# A nanobody against the strands and N-terminal loop of RusA

A methionine, flexible and greasy, sat where the target's N-terminal loop ran into a strand, and all three CDRs of the starting nanobody reached it. The target was the crossover junction endodeoxyribonuclease RusA from Kushneria konosiri. Every structure and binding outcome here was computed, and none was measured.

Target: MEAPAREGGPMITLSMPYPPSTNRLWRSARTNGKTKVLSSDEAKRFYSHAAVAIAEQGARGRKLAGPIEMTVTLYPRNRAKFDIDNRLKSLLDAFTKSAVWIDDSQVQRITVERAEEIVKEGRCIVTISTIGERS

Starting nanobody: QVQLVETGGGLVQAGGSLRLSCAASGNTSSILLRGWFRQAPGKQRELVAAINITGITSYADSVKGRFTISRDNTKGSVYLQMNSLKPEDTAVYYCAAGNAMITPSDVAYWGRGTQVTVSS

A model of the two together, with the target as the first chain:
Amino acid sequence: MEAPAREGGPMITLSMPYPPSTNRLWRSARTNGKTKVLSSDEAKRFYSHAAVAIAEQGARGRKLAGPIEMTVTLYPRNRAKFDIDNRLKSLLDAFTKSAVWIDDSQVQRITVERAEEIVKEGRCIVTISTIGERS
Amino acid sequence: QVQLVETGGGLVQAGGSLRLSCAASGNTSSILLRGWFRQAPGKQRELVAAINITGITSYADSVKGRFTISRDNTKGSVYLQMNSLKPEDTAVYYCAAGNAMITPSDVAYWGRGTQVTVSS
């Protein structure tokens, strides 16, 4: 039995809410005289919206196997400066939490770019492709 | 909701070229991925090429270097330029739209198809 041919390289494209920067994922709180690190309201809102978006777009539970390449295009909400790489953690976590893939260690290549277009509230377009596998 | 119409199919001699066009009408605001599938007689429908809203492309190994998918941002049309055509490229070519193109079952909208025949 011959190996099946790939159907042109599987590709999923998702419209995602704008991910928070890494430094905005947690907040400090004092409880019983001790400092605790908790999820920020911004992070909680993002993960909730991301889960819904992933599900509505048919990607929840796909459990893509094997090596993955991810491309992220960020559409900022304004022209303020920001680092383009510090929003990846929340995206990777969202995809793992929704079982789009099995584990984020599968991601072998990430490309991130900033779009010229400004979008109210921001957003990102994420493309997920499996790498070089003959099923 | 969304209708896709292919044009540009036909008969061509091996080594020749064809350009397929796909016009989309209706509410396309939720479509992030456009592409082309093909189906030869007795074969399963297979992905040929895809292009997403940000311009990322993917191609079947059998067409890499010969086919080019592109998008006209103004018209919202998607094109498949097919060069160096071979008899094994003979198939019905279908325009496809959706958010995933891993298998044909992922496709949300299909065109009616256009025949491409490559004679030797």

Numbering runs sequentially along each chain, with no antibody scheme. Mutated residues always belong to the nanobody, and the residues they touch to RusA.

## The strand from Met11 to Ser15

Round 1 changed Leu32 to Phe, Leu33 to Phe and Asn99 to Asp. Leu32 had rested on RusA's Thr13, Leu14 and Ser15, Leu33 on Met11, and Asn99 had paired backbones with Thr13. The prediction flagged the variant as far looser than the parent sequence. No reliable pose emerged; the rings may have crowded the strand, or the new charge may have been unwelcome.

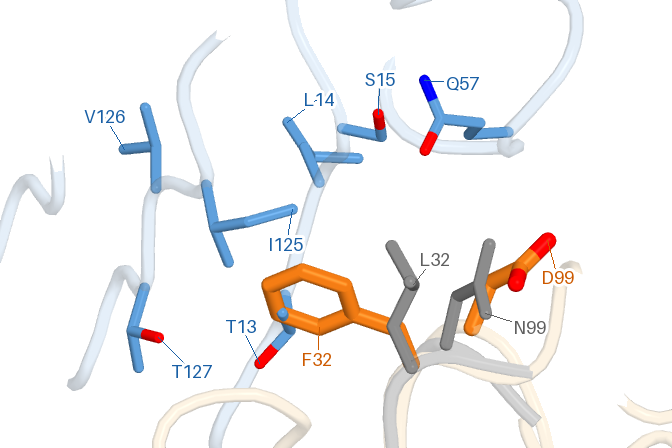
Leu32 to Phe and Asn99 to Asp, laid onto the earlier pose near Thr13, Ser15 and Gln57, with old side chains gray, new ones orange and target residues blue. These views use one predicted model apiece and draw its polar contacts as dashes; the text counts only contacts that most of the models share.

Round 2 changed Ser58 to Asn and Ala100 to Ile. Ser58 had touched Met11 and hydrogen-bonded to the Gly8 and Gly9 backbone; Ala100 had touched Ile12. In the modelled complex, the pair enhanced affinity, and it became the parent sequence. Asn58 kept the Gly9 bond, while Ile100 also reached Gly58, Ala59 and Arg62, probably filling space alanine had left empty. Nanobody Asn99 gained a hydrogen bond to target Gln57.

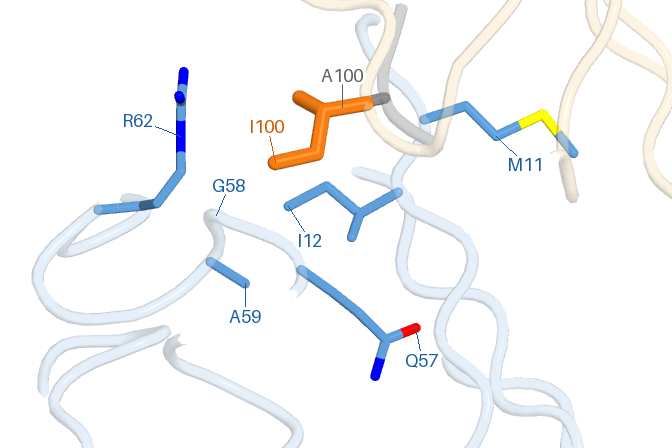
Ala100 to Ile among target Ile12, Gly58, Ala59 and Arg62.

## The sheet beneath CDR2

Round 3 changed Ile56 to His and Asn99 to Ala. Ile56 had covered Met11, Thr71 and Thr127, and Asn99 had bonded to Thr13 and Gln57. Applied together, they yielded a much looser predicted binder. His56 touched only Thr71, Ala99 kept only the backbone bond, and nanobody Asn52 lost its bond to Thr13. Those combined losses may explain the drop.

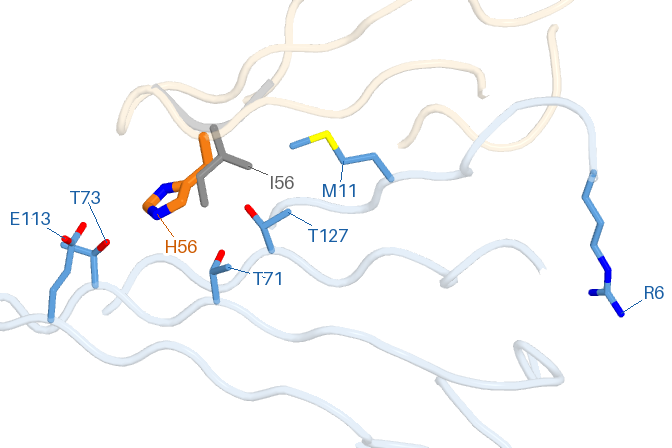
Ile56 to His near target Met11, Thr71 and Thr127.

Round 4 changed Asn52 to Gln and Ile53 to Ser. Asn52 had touched Met11 and hydrogen-bonded to Thr13 and Thr127; Ile53 had leaned on Ile125. Predicted binding was far worse than that of the parent sequence. The complex was not placed convincingly, perhaps because glutamine overshot the threonines and serine offered little nonpolar surface.

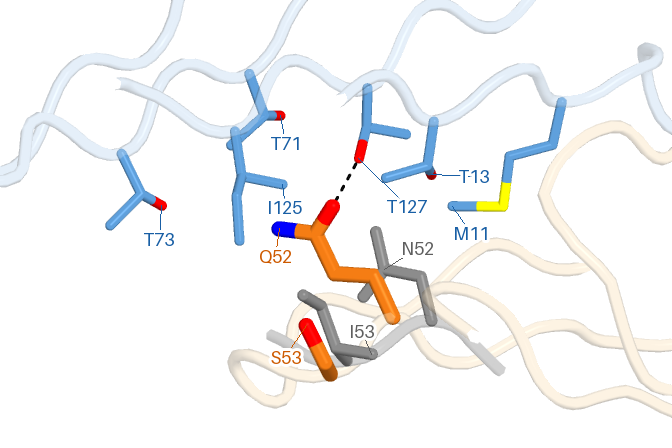
Asn52 to Gln and Ile53 to Ser near target Thr13, Ile125 and Thr127.

Round 5 changed that same Asn52 to Asp, and Thr54, which had touched Ile125, to Phe. The variant behaved as an improved binder in the model and was carried forward. Asp52 kept the Thr127 bond, and Phe54 spread across Thr73, Tyr75 and Ile125, plausibly burying more of the sheet. Framework Leu47 also met the target's Gly9 and Pro10, though several other CDR2 contacts lapsed.

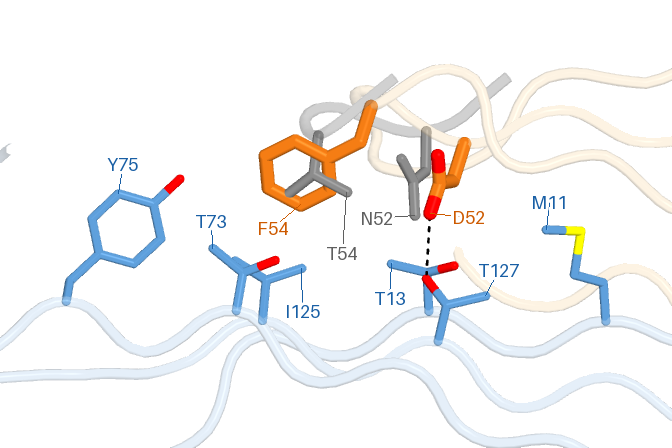
Asn52 to Asp and Thr54 to Phe against target Thr73, Tyr75, Ile125 and Thr127.

## Ile12, Gln57 and their surroundings

Round 6 changed Leu32, still on Thr13 through Ser15, to Met, and Ile100, lodged between Ile12 and Arg62, to Gln. The pair was flagged as probably much looser. No dependable pose remained; a polar amide may have suited the Ile12 patch poorly.

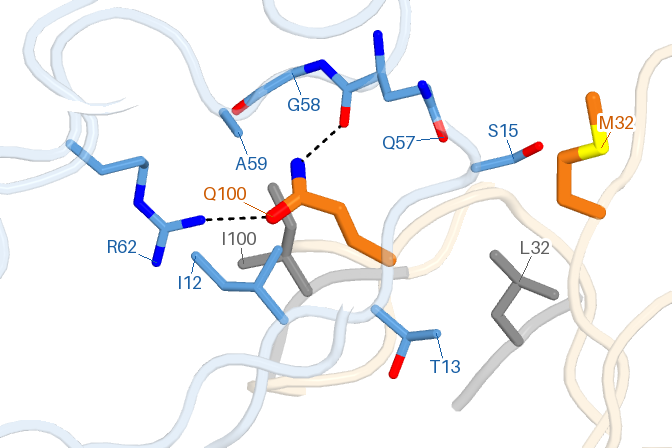
Ile100 to Gln and Leu32 to Met near target Ile12, Thr13, Ser15 and Arg62.

Round 7 repeated Ile56 to His and Asn99 to Ala on the newer parent sequence, where Ile56 touched Met11 and Thr71, and Asn99 bonded as before. This time the computed change was affinity-neutral, and it was not kept. His56 now hydrogen-bonded to Thr71, perhaps offsetting the lost Met11 and Gln57 contacts. The cost of this pair evidently depended on its background.

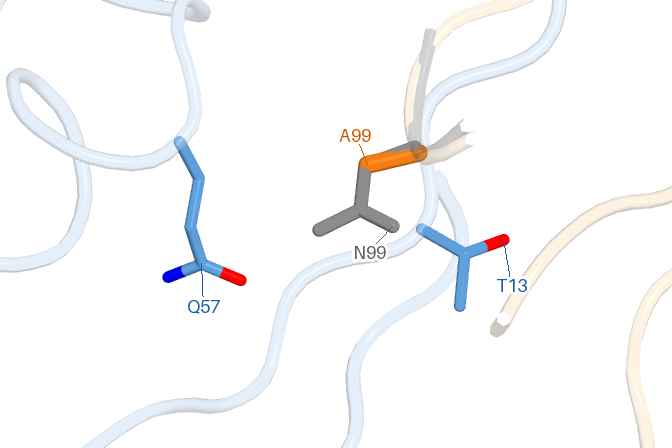
Asn99 to Ala beside target Thr13 and Gln57.

Round 8 combined those two mutations with Ser30 to Gly, at a CDR1 position lacking any stable contact. The trio yielded a predicted binder equivalent to the parent sequence, which stayed in place. Gly30 made no lasting contact either, so its side chain apparently mattered little.

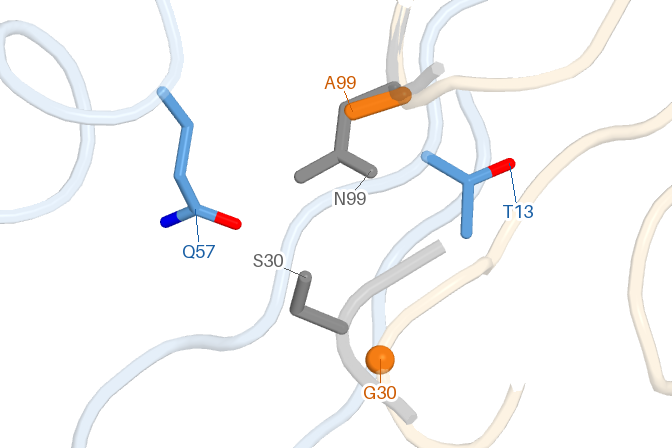
Asn99 to Ala and Ser30 to Gly, with target Thr13 and Gln57.

Round 9 paired Asn99 to Ala with Tyr59 to Asn; Tyr59 had made a backbone bond with Gly9. Expected binding was much worse, with no trustworthy pose. Since Ala99 had just been tolerated, suspicion fell on losing the tyrosine, which may have braced CDR2, although His56 was also absent here.

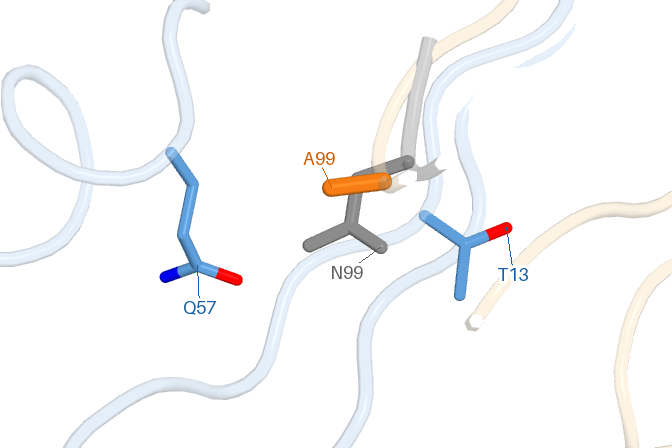
Asn99 to Ala, laid onto the earlier pose beside target Thr13 and Gln57.

Round 10 paired Asn99 to Ala with Leu33 to Val; Leu33 had spanned Met11, Ile12 and Thr13. The variant behaved as a severely compromised binder in the model. It had no settled pose, so contacts could not explain why; trimming two side chains along one strand may have removed too much.

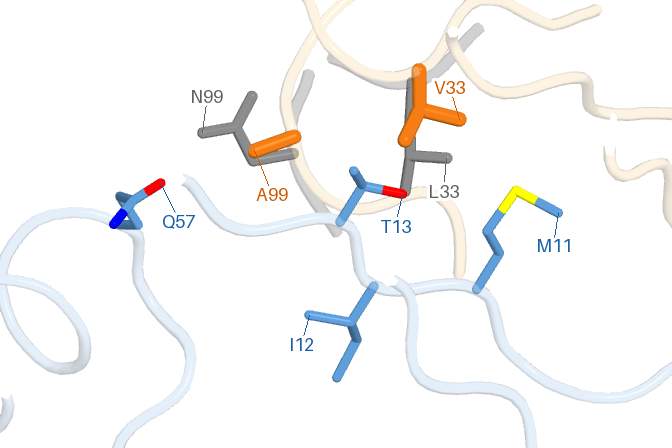
Leu33 to Val and Asn99 to Ala near target Met11, Ile12, Thr13 and Gln57.

Round 11 changed Leu32 to Trp and Ile100 to Tyr, at the Thr13 to Ser15 stretch and the Ile12 patch respectively. The prediction marked this as far looser. No credible pose was found, and the rings were plausibly too bulky for places that aliphatic chains had fitted.

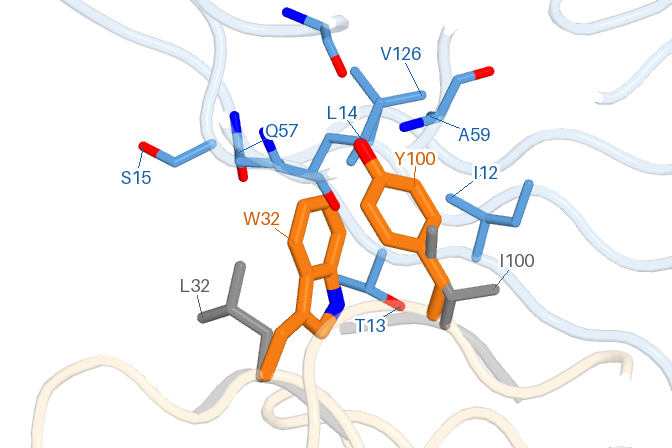
Ile100 to Tyr and Leu32 to Trp, laid onto the earlier pose near target Ile12, Leu14, Ser15 and Ala59.

## Around Met11 and Thr127

Round 12 changed Leu33 to Val, Ile56 to His and Thr57 to Ser. Leu33 had covered Met11 through Thr13, Ile56 had touched Met11 and Thr71, and Thr57 had only grazed Met11. The modelled change enhanced affinity, giving a new parent sequence. Val33 kept Met11 and Thr13, His56 kept Thr71, and Ser57 still grazed Met11. Nanobody Asn58 regained its Gly9 bond and reached Ser129, so the benefit may have come from reseating CDR2.

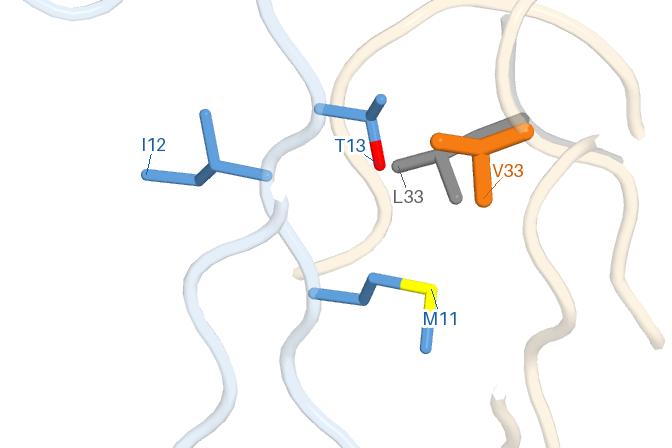
Leu33 to Val beside target Met11, Ile12 and Thr13.

Round 13 changed Asp52, hydrogen-bonded to Thr127, to Leu, and Tyr59, backbone-paired with Gly9, to Ala. These yielded a far looser predicted binder, without a well-defined pose. Leucine's side chain cannot hydrogen-bond to a threonine, and removing the tyrosine may again have unsettled CDR2.

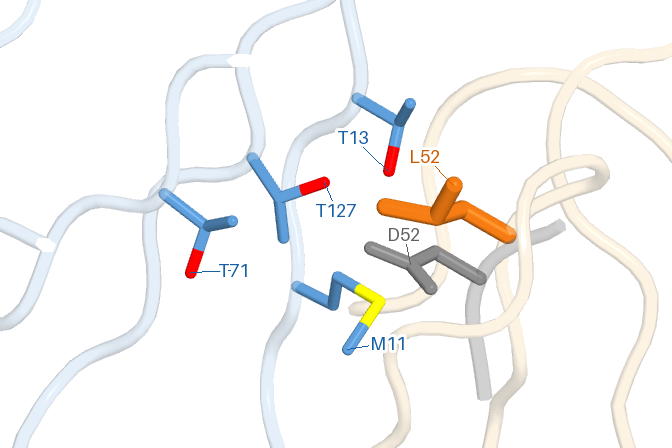
Asp52 to Leu near target Met11, Thr13 and Thr127.

Round 14 changed Asp52, Thr127's partner, to Glu, and Ile102, which lay on Ile12, to Tyr. Computed binding was much worse than that of the parent sequence. Glu52 kept the Thr127 bond and added contacts with Met11 and Thr13, but Tyr102 traded Ile12 for Pro10, and nanobody Leu47 left Gly9 and Pro10. The larger side chains may have displaced the target's loop.

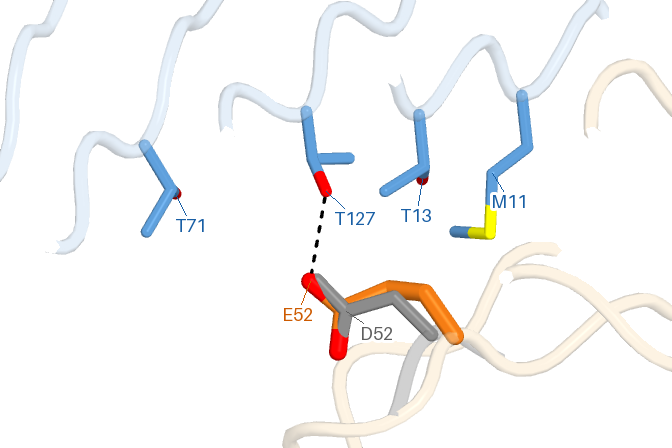
Asp52 to Glu near target Met11, Thr13 and Thr127.

Round 15 changed Val33, on Met11 and Thr13, to Ile, and Met101, backbone-paired with Met11, to Val. The variant behaved as a badly compromised binder in the prediction. Ile33 added Ile12, Val101 kept the backbone bond, and nanobody Asn58 lost Ser129. These small shifts did not explain so large a drop.

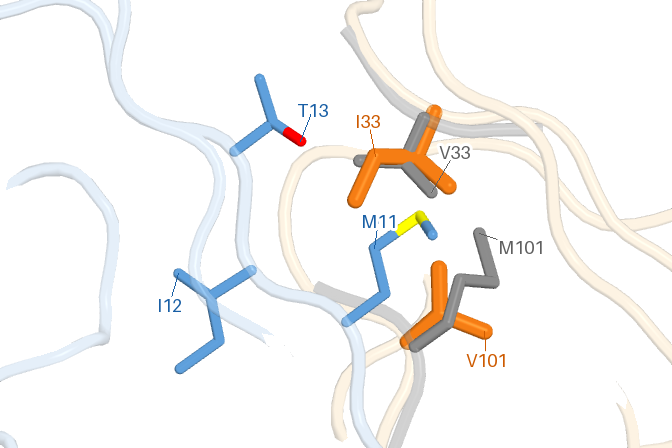
Val33 to Ile and Met101 to Val along target Met11, Ile12 and Thr13.

Round 16 reverted Asp52 to Asn and Ser57 to Thr; they had bonded to Thr127 and brushed Met11, respectively. The pair was flagged as probably far looser. Asn52 bonded to both Thr13 and Thr127, and Thr57 engaged Ala5, Arg6 and Gly8, but nanobody Leu47 and Ala50 lost their hold on Gly9 through Met11. The target's loop apparently adopted a less favorable arrangement despite the extra hydrogen bonds.

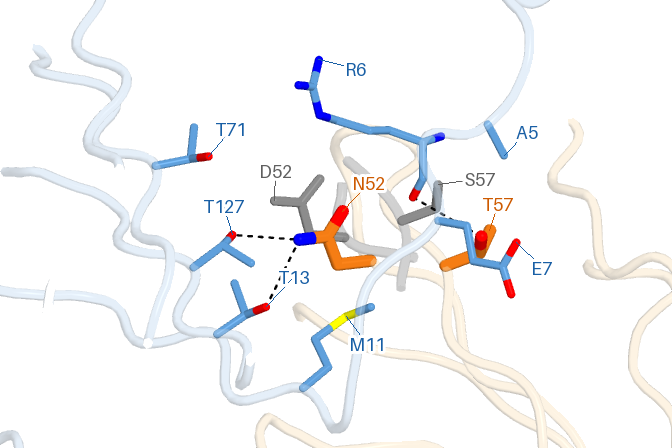
Asp52 to Asn and Ser57 to Thr near target Ala5, Arg6, Thr13 and Thr127.

## The whole interface

The best design came from round 12 and carried Val33, Asp52, Phe54, His56, Ser57, Asn58 and Ile100. It was predicted to bind far better than the starting nanobody, with a confidently modelled interface.

Final nanobody: QVQLVETGGGLVQAGGSLRLSCAASGNTSSILVRGWFRQAPGKQRELVAAIDIFGHSNYADSVKGRFTISRDNTKGSVYLQMNSLKPEDTAVYYCAAGNIMITPSDVAYWGRGTQVTVSS

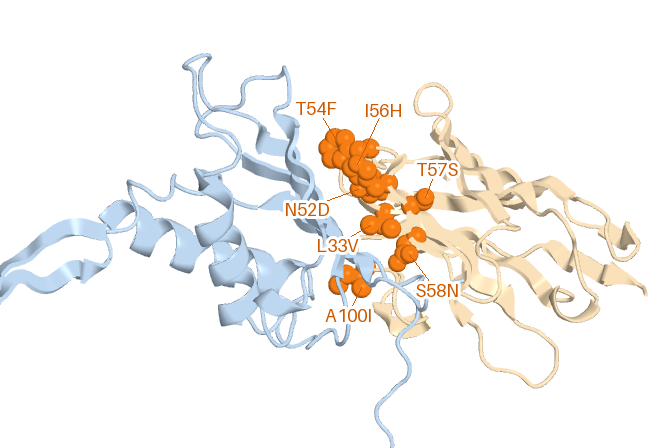
The final complex, with the target pale blue, the nanobody pale orange and side chains differing from the start as orange spheres.

The predictions favored a CDR3 that paired backbones with RusA's strand, through nanobody positions 99 and 101 to target Thr13 and Met11. Around that pairing they favored aliphatic side chains: Leu32 and Val33 along the strand, Ile100 and Ile102 on target Ile12, and Leu47 on target Gly9 and Pro10. Nanobody Asp106 supplied a salt bridge to target Arg62.

In CDR2, they favored a short polar Asp52 at target Thr127, an aromatic Phe54 over target Thr73 and Ile125, and Asn58 and Tyr59 holding the target's loop backbone. His56 and Ser57 helped in combination with Val33.

They disfavored variants with rings at 32, 33, 100 or 102, longer or nonpolar residues at 52, or a replaced Tyr59. Every mutation came with others, so these preferences were inferences from combinations.